# Tuning an antibody Fv against a BRCT domain-containing protein

The target was a BRCT domain-containing protein, possibly just one domain of it. The binding site combined a helical surface with neighbouring strands and loops.

Target sequence: MIVGVQGTSSFDDYKVFLRAMGVALSGMPENDEYFYIYSAGPAKVNAMVMEFVNVSEKGMKSRGKKIKMYKVAPSWIAENFSEINYFAFLSKPSESNSKLVSEAQLNNVEVGIFKY

Starting Fv: VH: QVQLVQSGAEVKKPGASVKVSCKASGYTFTSYSIHWVRQAPGQGLEWMGYIRPSKGITKYNEKFKGKATMTSDTSASTAYMELSSLRSDDTAVYYCARLLPSPDDLTSYWGQGTTVTVSS VL: DIVMTQSPSTLSASVGDRVTITCKASQSIDEYLAWYQQKPGKAPKLLISDASTLQSGVPSRFSGSGSGTEFTLTISSLQPDDFATYFCQQKWDYPLTFGQGTKLEIK

Folding the sequences together gives this model.
Amino acid sequence: MIVGVQGTSSFDDYKVFLRAMGVALSGMPENDEYFYIYSAGPAKVNAMVMEFVNVSEKGMKSRGKKIKMYKVAPSWIAENFSEINYFAFLSKPSESNSKLVSEAQLNNVEVGIFKY
Amino acid sequence: QVQLVQSGAEVKKPGASVKVSCKASGYTFTSYSIHWVRQAPGQGLEWMGYIRPSKGITKYNEKFKGKATMTSDTSASTAYMELSSLRSDDTAVYYCARLLPSPDDLTSYWGQGTTVTVSS
Amino acid sequence: DIVMTQSPSTLSASVGDRVTITCKASQSIDEYLAWYQQKPGKAPKLLISDASTLQSGVPSRFSGSGSGTEFTLTISSLQPDDFATYFCQQKWDYPLTFGQGTKLEIK
Repeated sequence: MIVGVQGTSSFDDYKVFLRAMGVALSGMPENDEYFYIYSAGPAKVNAMVMEFVNVSEKGMKSRGKKIKMYKVAPSWIAENFSEINYFAFLSKPSESNSKLVSEAQLNNVEVGIFKY
Repeated sequence: QVQLVQSGAEVKKPGASVKVSCKASGYTFTSYSIHWVRQAPGQGLEWMGYIRPSKGITKYNEKFKGKATMTSDTSASTAYMELSSLRSDDTAVYYCARLLPSPDDLTSYWGQGTTVTVSS
Repeated sequence: DIVMTQSPSTLSASVGDRVTITCKASQSIDEYLAWYQQKPGKAPKLLISDASTLQSGVPSRFSGSGSGTEFTLTISSLQPDDFATYFCQQKWDYPLTFGQGTKLEIK
């Protein structure tokens, strides 16, 4: 399973981030061996993804599964939605959705929008 | 080893069209987009658009919509860019590139460039 | 469109000098900036991705820094092979855009 993640520069709520990861994990097929996160920033969100991967790696490995982060440009996500099973967008309530949200929808990629 | 080889230089008159080719080798052609970038003489670099060969998905810089048409032939591992209704300000070097680093390949690859000269 | 503004346009320097090239974005692009080197008649070569990540095979005298809207490329001790034109490029949003370039010339 491949998950795309993007937030806004002002997003800083790790609890909301973990809820987004929980939703993504709930969609992971039972027979899938990989949970890969393509993180498109900004830097605070990339750091949250890295922390989540580091904390989760032992538990995933004990279940015979691999979790890994890949840092990618937002433009790479836009170009490669065919590679992505779920897209999570993280922002404060007052912020507009990124162009990637509408582009994911146009490419029939399931989208989660997490505002706090 | 990834390699992008472009077609040779072209000299055209105003109003003509030109089709530049970009042959890829050393990787799975359908797994990566090919971007096109132009450089007018003595000028900077300008992104024109991309094609993703697996589904023929294109994205154009609005400046080049109607001017450029990007296609690919997956059986030949070749991307094409056609420029129509050429004007003298279309004179430039045109590059193809695997421009954006990917999760499994952290660098970019560029063709050698194709010089298109438009003169009366 | 995100406008990338480089400075200076031309930089004259001697072998062994420390040089710095600046790139400004018209809006935040976070860390998603690349630096390219281009020699006459050649395609651009990627030096640095994500503002500060040095590409494999690029000499350690090259470094990048910055985030948000301001970025720098530094060459700590200029070598003869480093005389070229340098471009920044943002990878945040389409259309992808480049700076106008900085020509680095021998003094």

All structures and outcomes here were predicted computationally, and none was tested experimentally. Antibody residues carry HC (heavy chain) or LC (light chain) and are numbered sequentially along each chain; residues without a prefix belong to the target.

In the starting model, HC S33, HC H35, HC Y50 and LC Y94 surrounded E79, while HC CDR3 lay against W76 and its neighbours. The light chain covered the A40 loop, N46, the stretch from K71 to S75, and K99. Each variant was built on and compared with the best design so far, called the parent.

## 1. HC Y50F and HC R52D

With HC Y50F and HC R52D, the Fv was expected to be a weaker binder. The phenylalanine still rested on E79. However, the arginine had hydrogen-bonded to N80 and S82 and formed a salt bridge with E83, whereas the short aspartate only grazed E79. Losing those bonds without replacement may have been the cost, though neither mutation was tried alone.

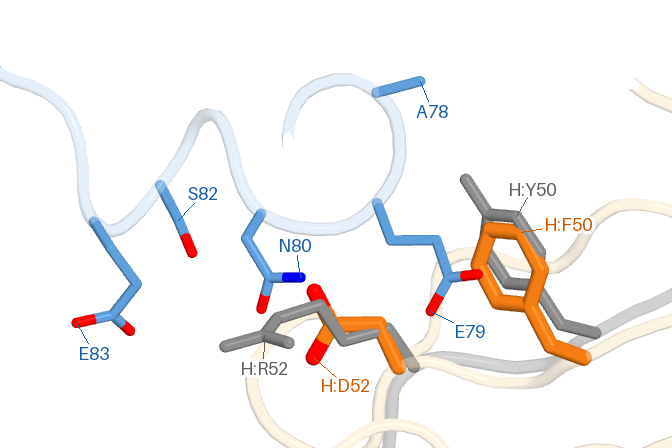
HC R52D and HC Y50F near A78, E79, N80, S82 and E83, with old side chains gray, new ones orange and target residues blue. Dashes in these pictures mark polar contacts in a single prediction; the description keeps to bonds found in a majority of the models.

## 2. HC R52Y and LC E31V

Pairing HC R52Y with LC E31V gave a weaker predicted binder. The tyrosine touched and hydrogen-bonded to E83 but could not reproduce the arginine's salt bridge. The valine made no lasting contact, giving up the glutamate's salt bridge with K71 and hydrogen bond to N46, and LC Y32 lost its own bond to N46. Removing charge pairs at both ends of the site probably hurt.

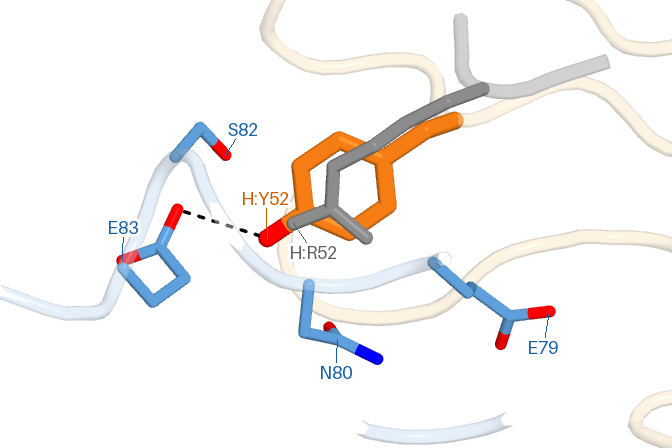
HC R52Y beside E79, N80, S82 and E83.

## 3. LC L96Y

LC L96Y was expected to make a far weaker binder. The leucine had only brushed S75, yet with tyrosine there the Fv could not be placed reliably on the target. This position usually lies where the two antibody chains meet, so a bulky ring may have disturbed the surrounding loops.

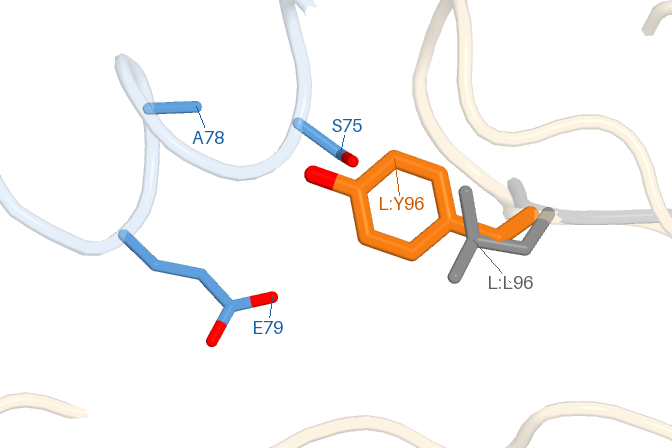
LC L96Y with S75, A78 and E79.

## 4. HC Y50S and HC L100I

HC Y50S plus HC L100I left predicted binding about the same, and the parent stayed. The small serine no longer reached E79, while the isoleucine kept the leucine's contacts with S75 and W76 and added E79. Either both mutations were tolerated or their effects cancelled.

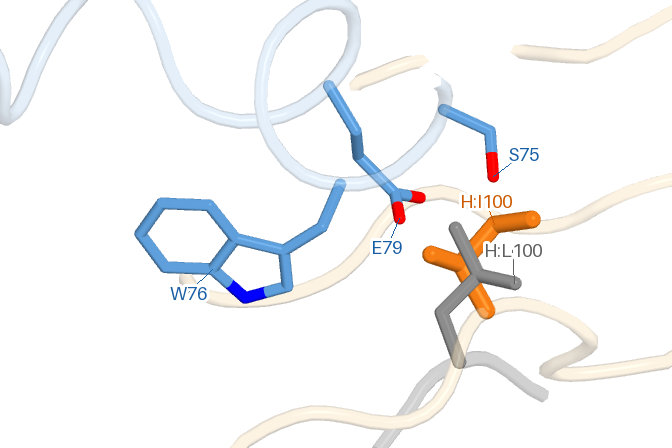
HC L100I next to S75, W76 and E79.

## 5. HC Y50N and HC R52E

The variant carrying HC Y50N and HC R52E was expected to be a stronger binder and became the parent. The asparagine hydrogen-bonded to E79, where the tyrosine had only packed. The glutamate gave up the arginine's bonds to N80, S82 and E83 and lay against E79, as LC Y94 now did too.

An amide is a good hydrogen-bond donor for a carboxylate, which may explain the gain. The contacts offered no clear reason why a glutamate should suit this acidic patch.

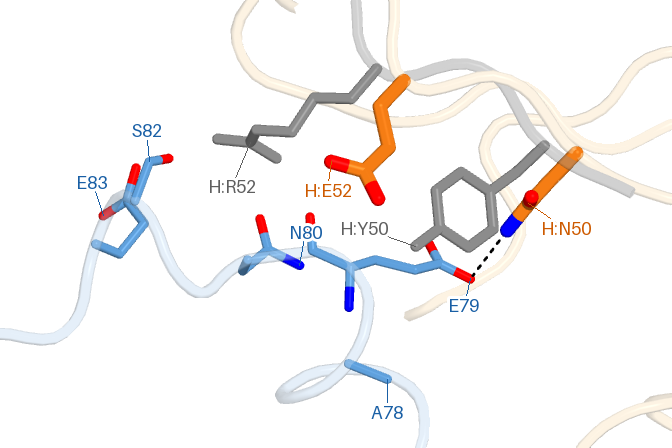
HC R52E and HC Y50N among A78, E79, N80, S82 and E83.

## 6. LC Y32W and LC K91H

Introducing LC Y32W and LC K91H produced a weaker binder in the prediction. The tyrosine had hydrogen-bonded to N46 and the backbone of A40, G41 and V72. Tryptophan, larger and lacking the hydroxyl, made none of those bonds and lay along K71, V72 and A73. The histidine kept part of the lysine's backbone bonding to S75, and LC W92 added a backbone bond there, so the lost tyrosine seemed the likelier cause.

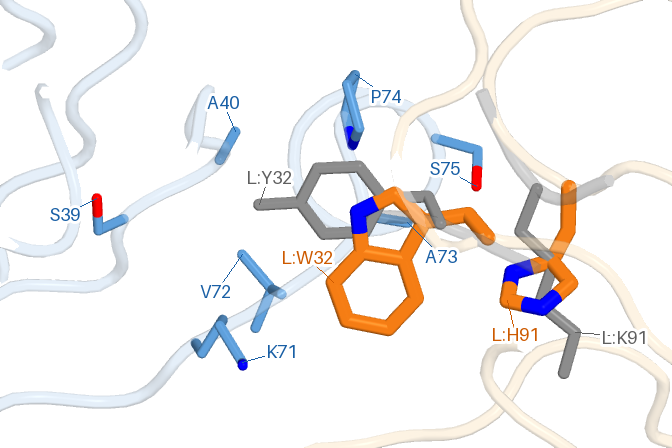
LC Y32W and LC K91H with S39, A40 and K71 through S75.

## 7. HC S102I and LC W92D

Together, HC S102I and LC W92D were expected to yield a much weaker binder. In the parent, the serine had touched W76 and the tryptophan had leaned on P74; the variant gave no trustworthy complex to compare. Aromatic rings pack well on proline, making a small charged residue a plausible culprit, but the bulkier isoleucine could also have crowded W76.

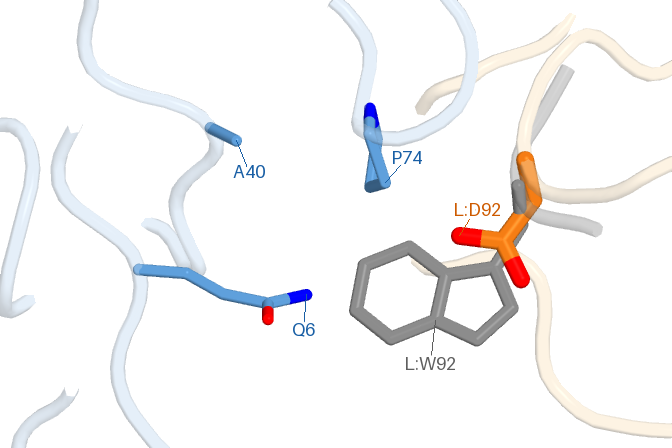
LC W92D near Q6, A40 and P74.

## 8. HC N50Y

HC N50Y restored the original tyrosine, and the result was predicted to be a far weaker binder. The hydrogen bond to E79 gave way to simple packing, and HC E52 and LC Y94 both stopped packing against that residue. This single mutation showed that the asparagine mattered in this parent, perhaps by leaving its neighbours room around E79 as well as bonding to it.

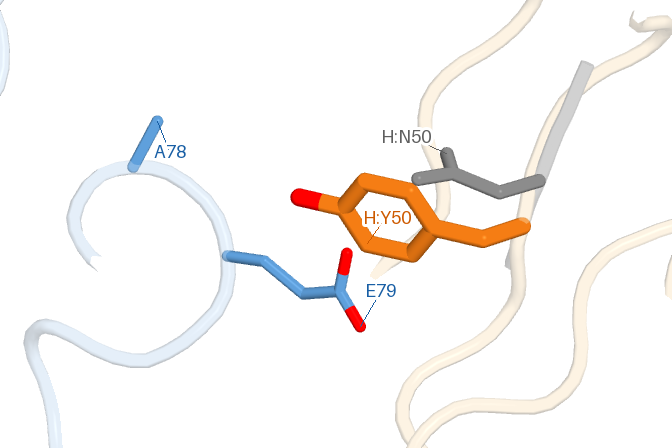
HC N50Y beside A78 and E79.

## 9. LC Y94H

LC Y94H gave what was expected to be a stronger binder, and it was carried forward. The histidine kept the hydrogen bond to E79 and the packing on S75 and E79, but dropped the tyrosine's contact with A78 and its bond to the S75 backbone.

Nearby, HC N50 settled against E79, HC K59 reached A78, and LC W92 gained a backbone bond with S75, although LC D50 stopped packing on K71. The smaller ring probably allowed a closer fit while preserving a polar partner for E79.

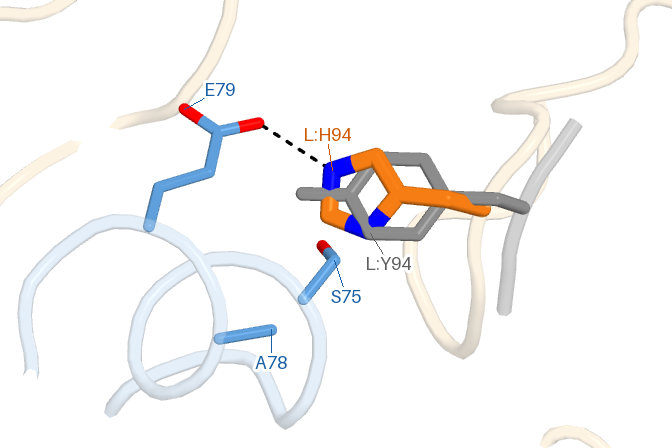
LC Y94H against S75, A78 and E79.

## 10. HC E52R and HC S102H

With HC E52R and HC S102H, the prediction was for a weaker binder. The arginine recovered its hydrogen bond to N80 and salt bridge with E83, and the histidine touched W76 as the serine had. These contacts did not explain the decline; restoring an attractive charge pair was no guarantee of a better design.

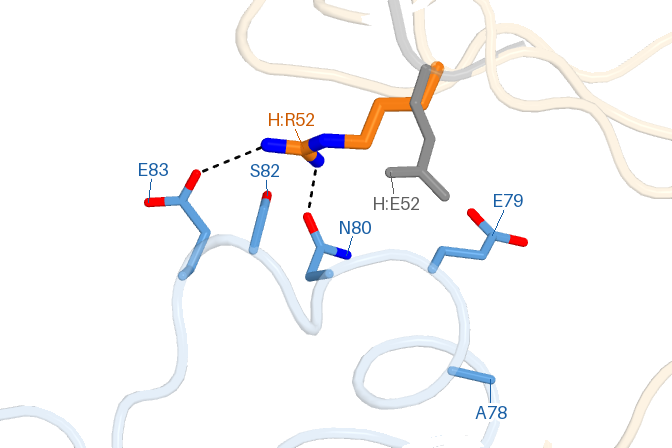
HC E52R with A78, E79, N80, S82 and E83.

## 11. HC P103I

The HC P103I variant was expected to be a weaker binder. Proline had nestled among Y38, Y70, V72 and W76, whereas isoleucine reached only Y70. New contacts from HC K59 and LC D50 did not make up the difference. Since isoleucine is also hydrophobic, the patch apparently needed proline's compact shape or its restraint on the loop.

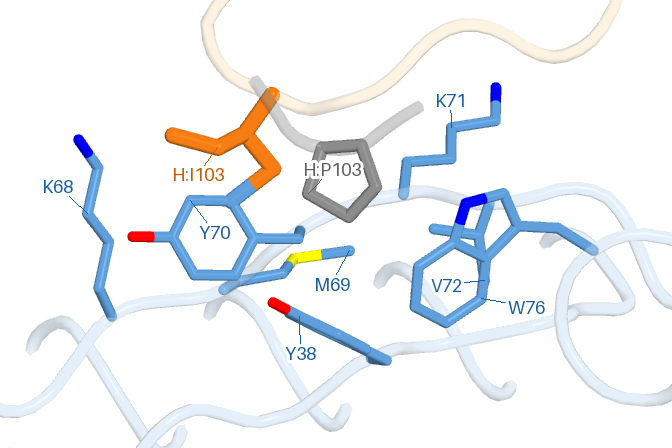
HC P103I amid Y38, K68 through V72, and W76.

## 12. HC L100A

Trimming a side chain with HC L100A made for a weaker predicted binder. The leucine had spanned S75, W76 and E79, and alanine held none of them steadily. HC S33 and HC H35 also lost their hydrogen bonds to E79, and HC P103 left Y70, while HC E52 picked up N80. The leucine's bulk therefore seemed to help position its neighbours.

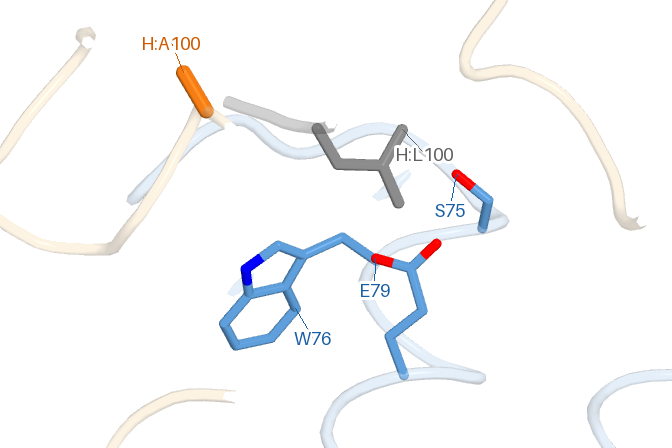
HC L100A facing S75, W76 and E79.

## 13. HC S33P and HC N50H

HC S33P with HC N50H was expected to bind about as well as the parent, which was retained. Both positions lost their hydrogen bonds to E79, with the proline resting on N80 and the histidine on E79. HC K59 left A78 and formed a salt bridge with E103, which may have compensated.

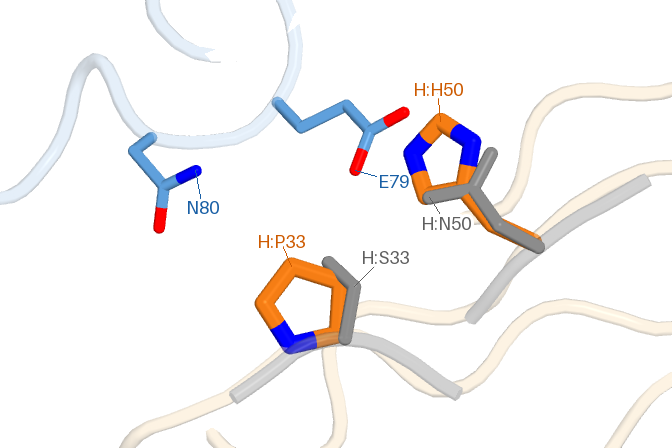
HC S33P and HC N50H near E79 and N80.

## 14. HC N50Y

HC N50Y, now on the parent containing LC H94, made little difference to predicted binding and was not kept. Tyrosine again packed on E79 without the hydrogen bond, while HC E52 lost contact with E79 and HC K59 with A78.

The same mutation had been very costly in variant 8, and the two parents differed only by LC Y94H. The histidine kept its packing on E79 where LC Y94 had lost it, suggesting that two tyrosines competed for space in that setting.

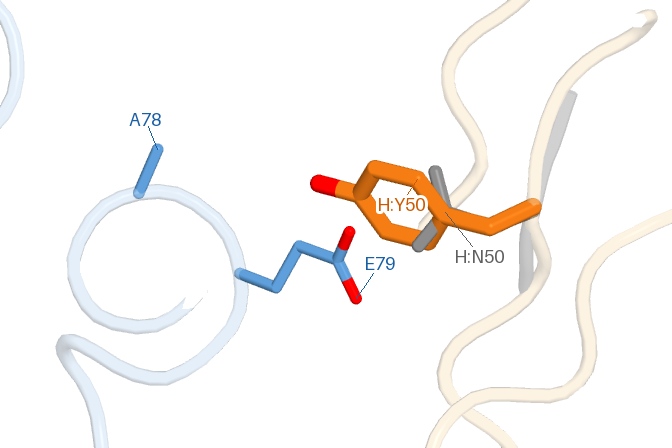
HC N50Y alongside A78 and E79.

## 15. HC P103D

After HC P103D, the Fv was expected to be a far weaker binder. Like isoleucine, aspartate touched only Y70, abandoning Y38, V72 and W76. HC S33 also lost its hydrogen bond to E79, and HC L100 came off S75. The larger penalty plausibly reflected placing a charge against a hydrophobic patch on top of losing the proline.

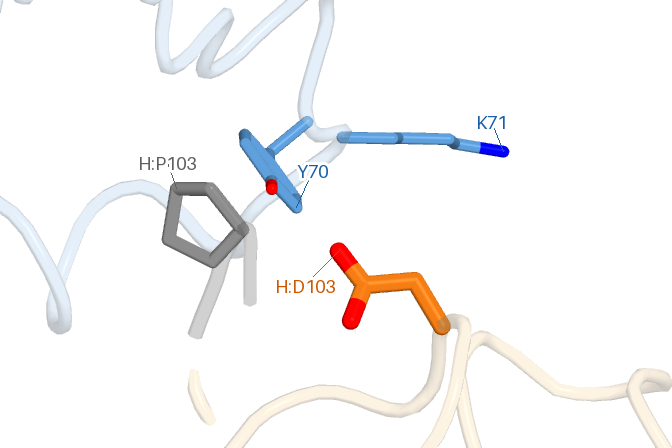
HC P103D by Y70 and K71, with the old binder laid onto the new pose.

## 16. LC D93E

LC D93E was predicted to be neither a clearly stronger nor a clearly weaker binder, so the aspartate stayed. Glutamate preserved the salt bridge with K99 but not the packing against it, and HC L100 lost contact with E79. A flexible lysine can accommodate either acid, which probably made length unimportant.

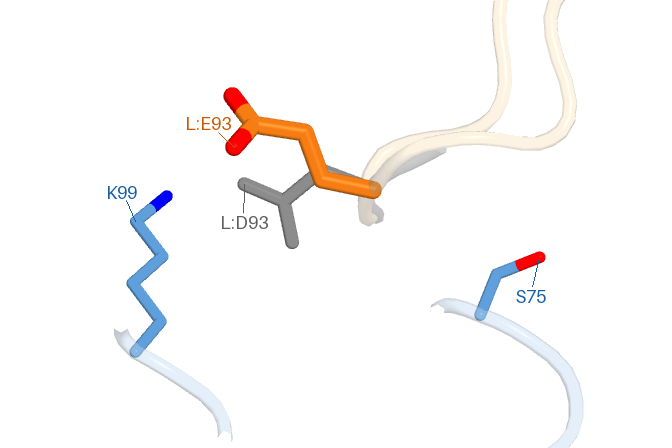
LC D93E with S75 and K99.

## 17. LC Y32L and LC W92V

Combining LC Y32L and LC W92V was expected to give a much weaker binder. The leucine touched only P74, losing the tyrosine's packing on A40, G41 and A73 and all its hydrogen bonds. The valine kept the backbone bond to S75 but not the tryptophan's contact with P74, and LC E31 stopped packing on K71. Smaller aliphatic groups apparently could not cover this surface, though each mutation's share remained unknown.

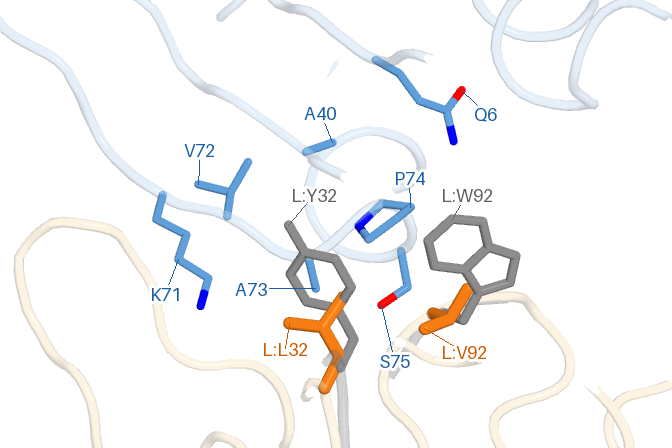
LC Y32L and LC W92V near Q6, A40 and K71 through S75.

## The best design and what the target favored

Variant 9 was the best overall, carrying HC Y50N, HC R52E and LC Y94H. It was expected to be a far stronger binder than the starting Fv, and its interface was modelled with confidence.

Final Fv: VH: QVQLVQSGAEVKKPGASVKVSCKASGYTFTSYSIHWVRQAPGQGLEWMGNIEPSKGITKYNEKFKGKATMTSDTSASTAYMELSSLRSDDTAVYYCARLLPSPDDLTSYWGQGTTVTVSS VL: DIVMTQSPSTLSASVGDRVTITCKASQSIDEYLAWYQQKPGKAPKLLISDASTLQSGVPSRFSGSGSGTEFTLTISSLQPDDFATYFCQQKWDHPLTFGQGTKLEIK

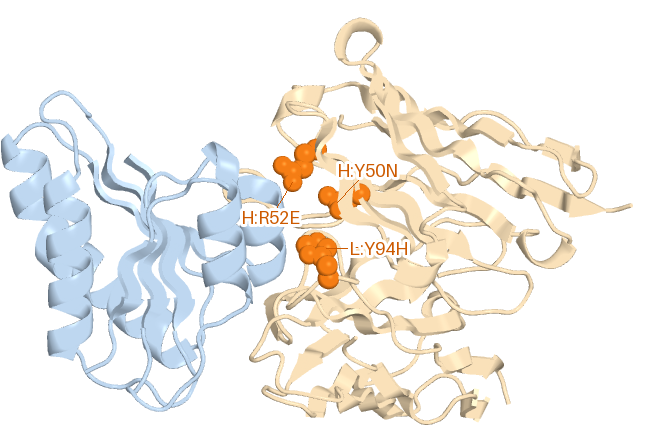
The whole final complex, with the target pale blue, the binder pale orange and side chains that differ from the start as orange spheres.

Around E79, the predictions favored compact hydrogen-bonding side chains: HC S33, HC H35, HC N50 and LC H94. These positions were interdependent, with HC position 50 accepting tyrosine once LC H94 was present. A salt bridge from HC position 52 to E83 was dispensable.

The nonpolar surfaces favored a sizeable aliphatic residue at HC position 100 and proline at HC position 103, against W76 and its neighbours. On the light chain, the best models kept LC Y32 for both packing and hydrogen bonds, LC W92 on P74, backbone bonds to S75, and acids at LC positions 31 and 93 facing K71 and K99. The evidence for LC E31, LC Y32 and LC W92 came only from paired mutations.

The predictions argued against shrinking HC L100 to alanine, replacing HC P103 (especially with an acid), putting tyrosine at LC position 96, or stripping the aromatic rings from around P74.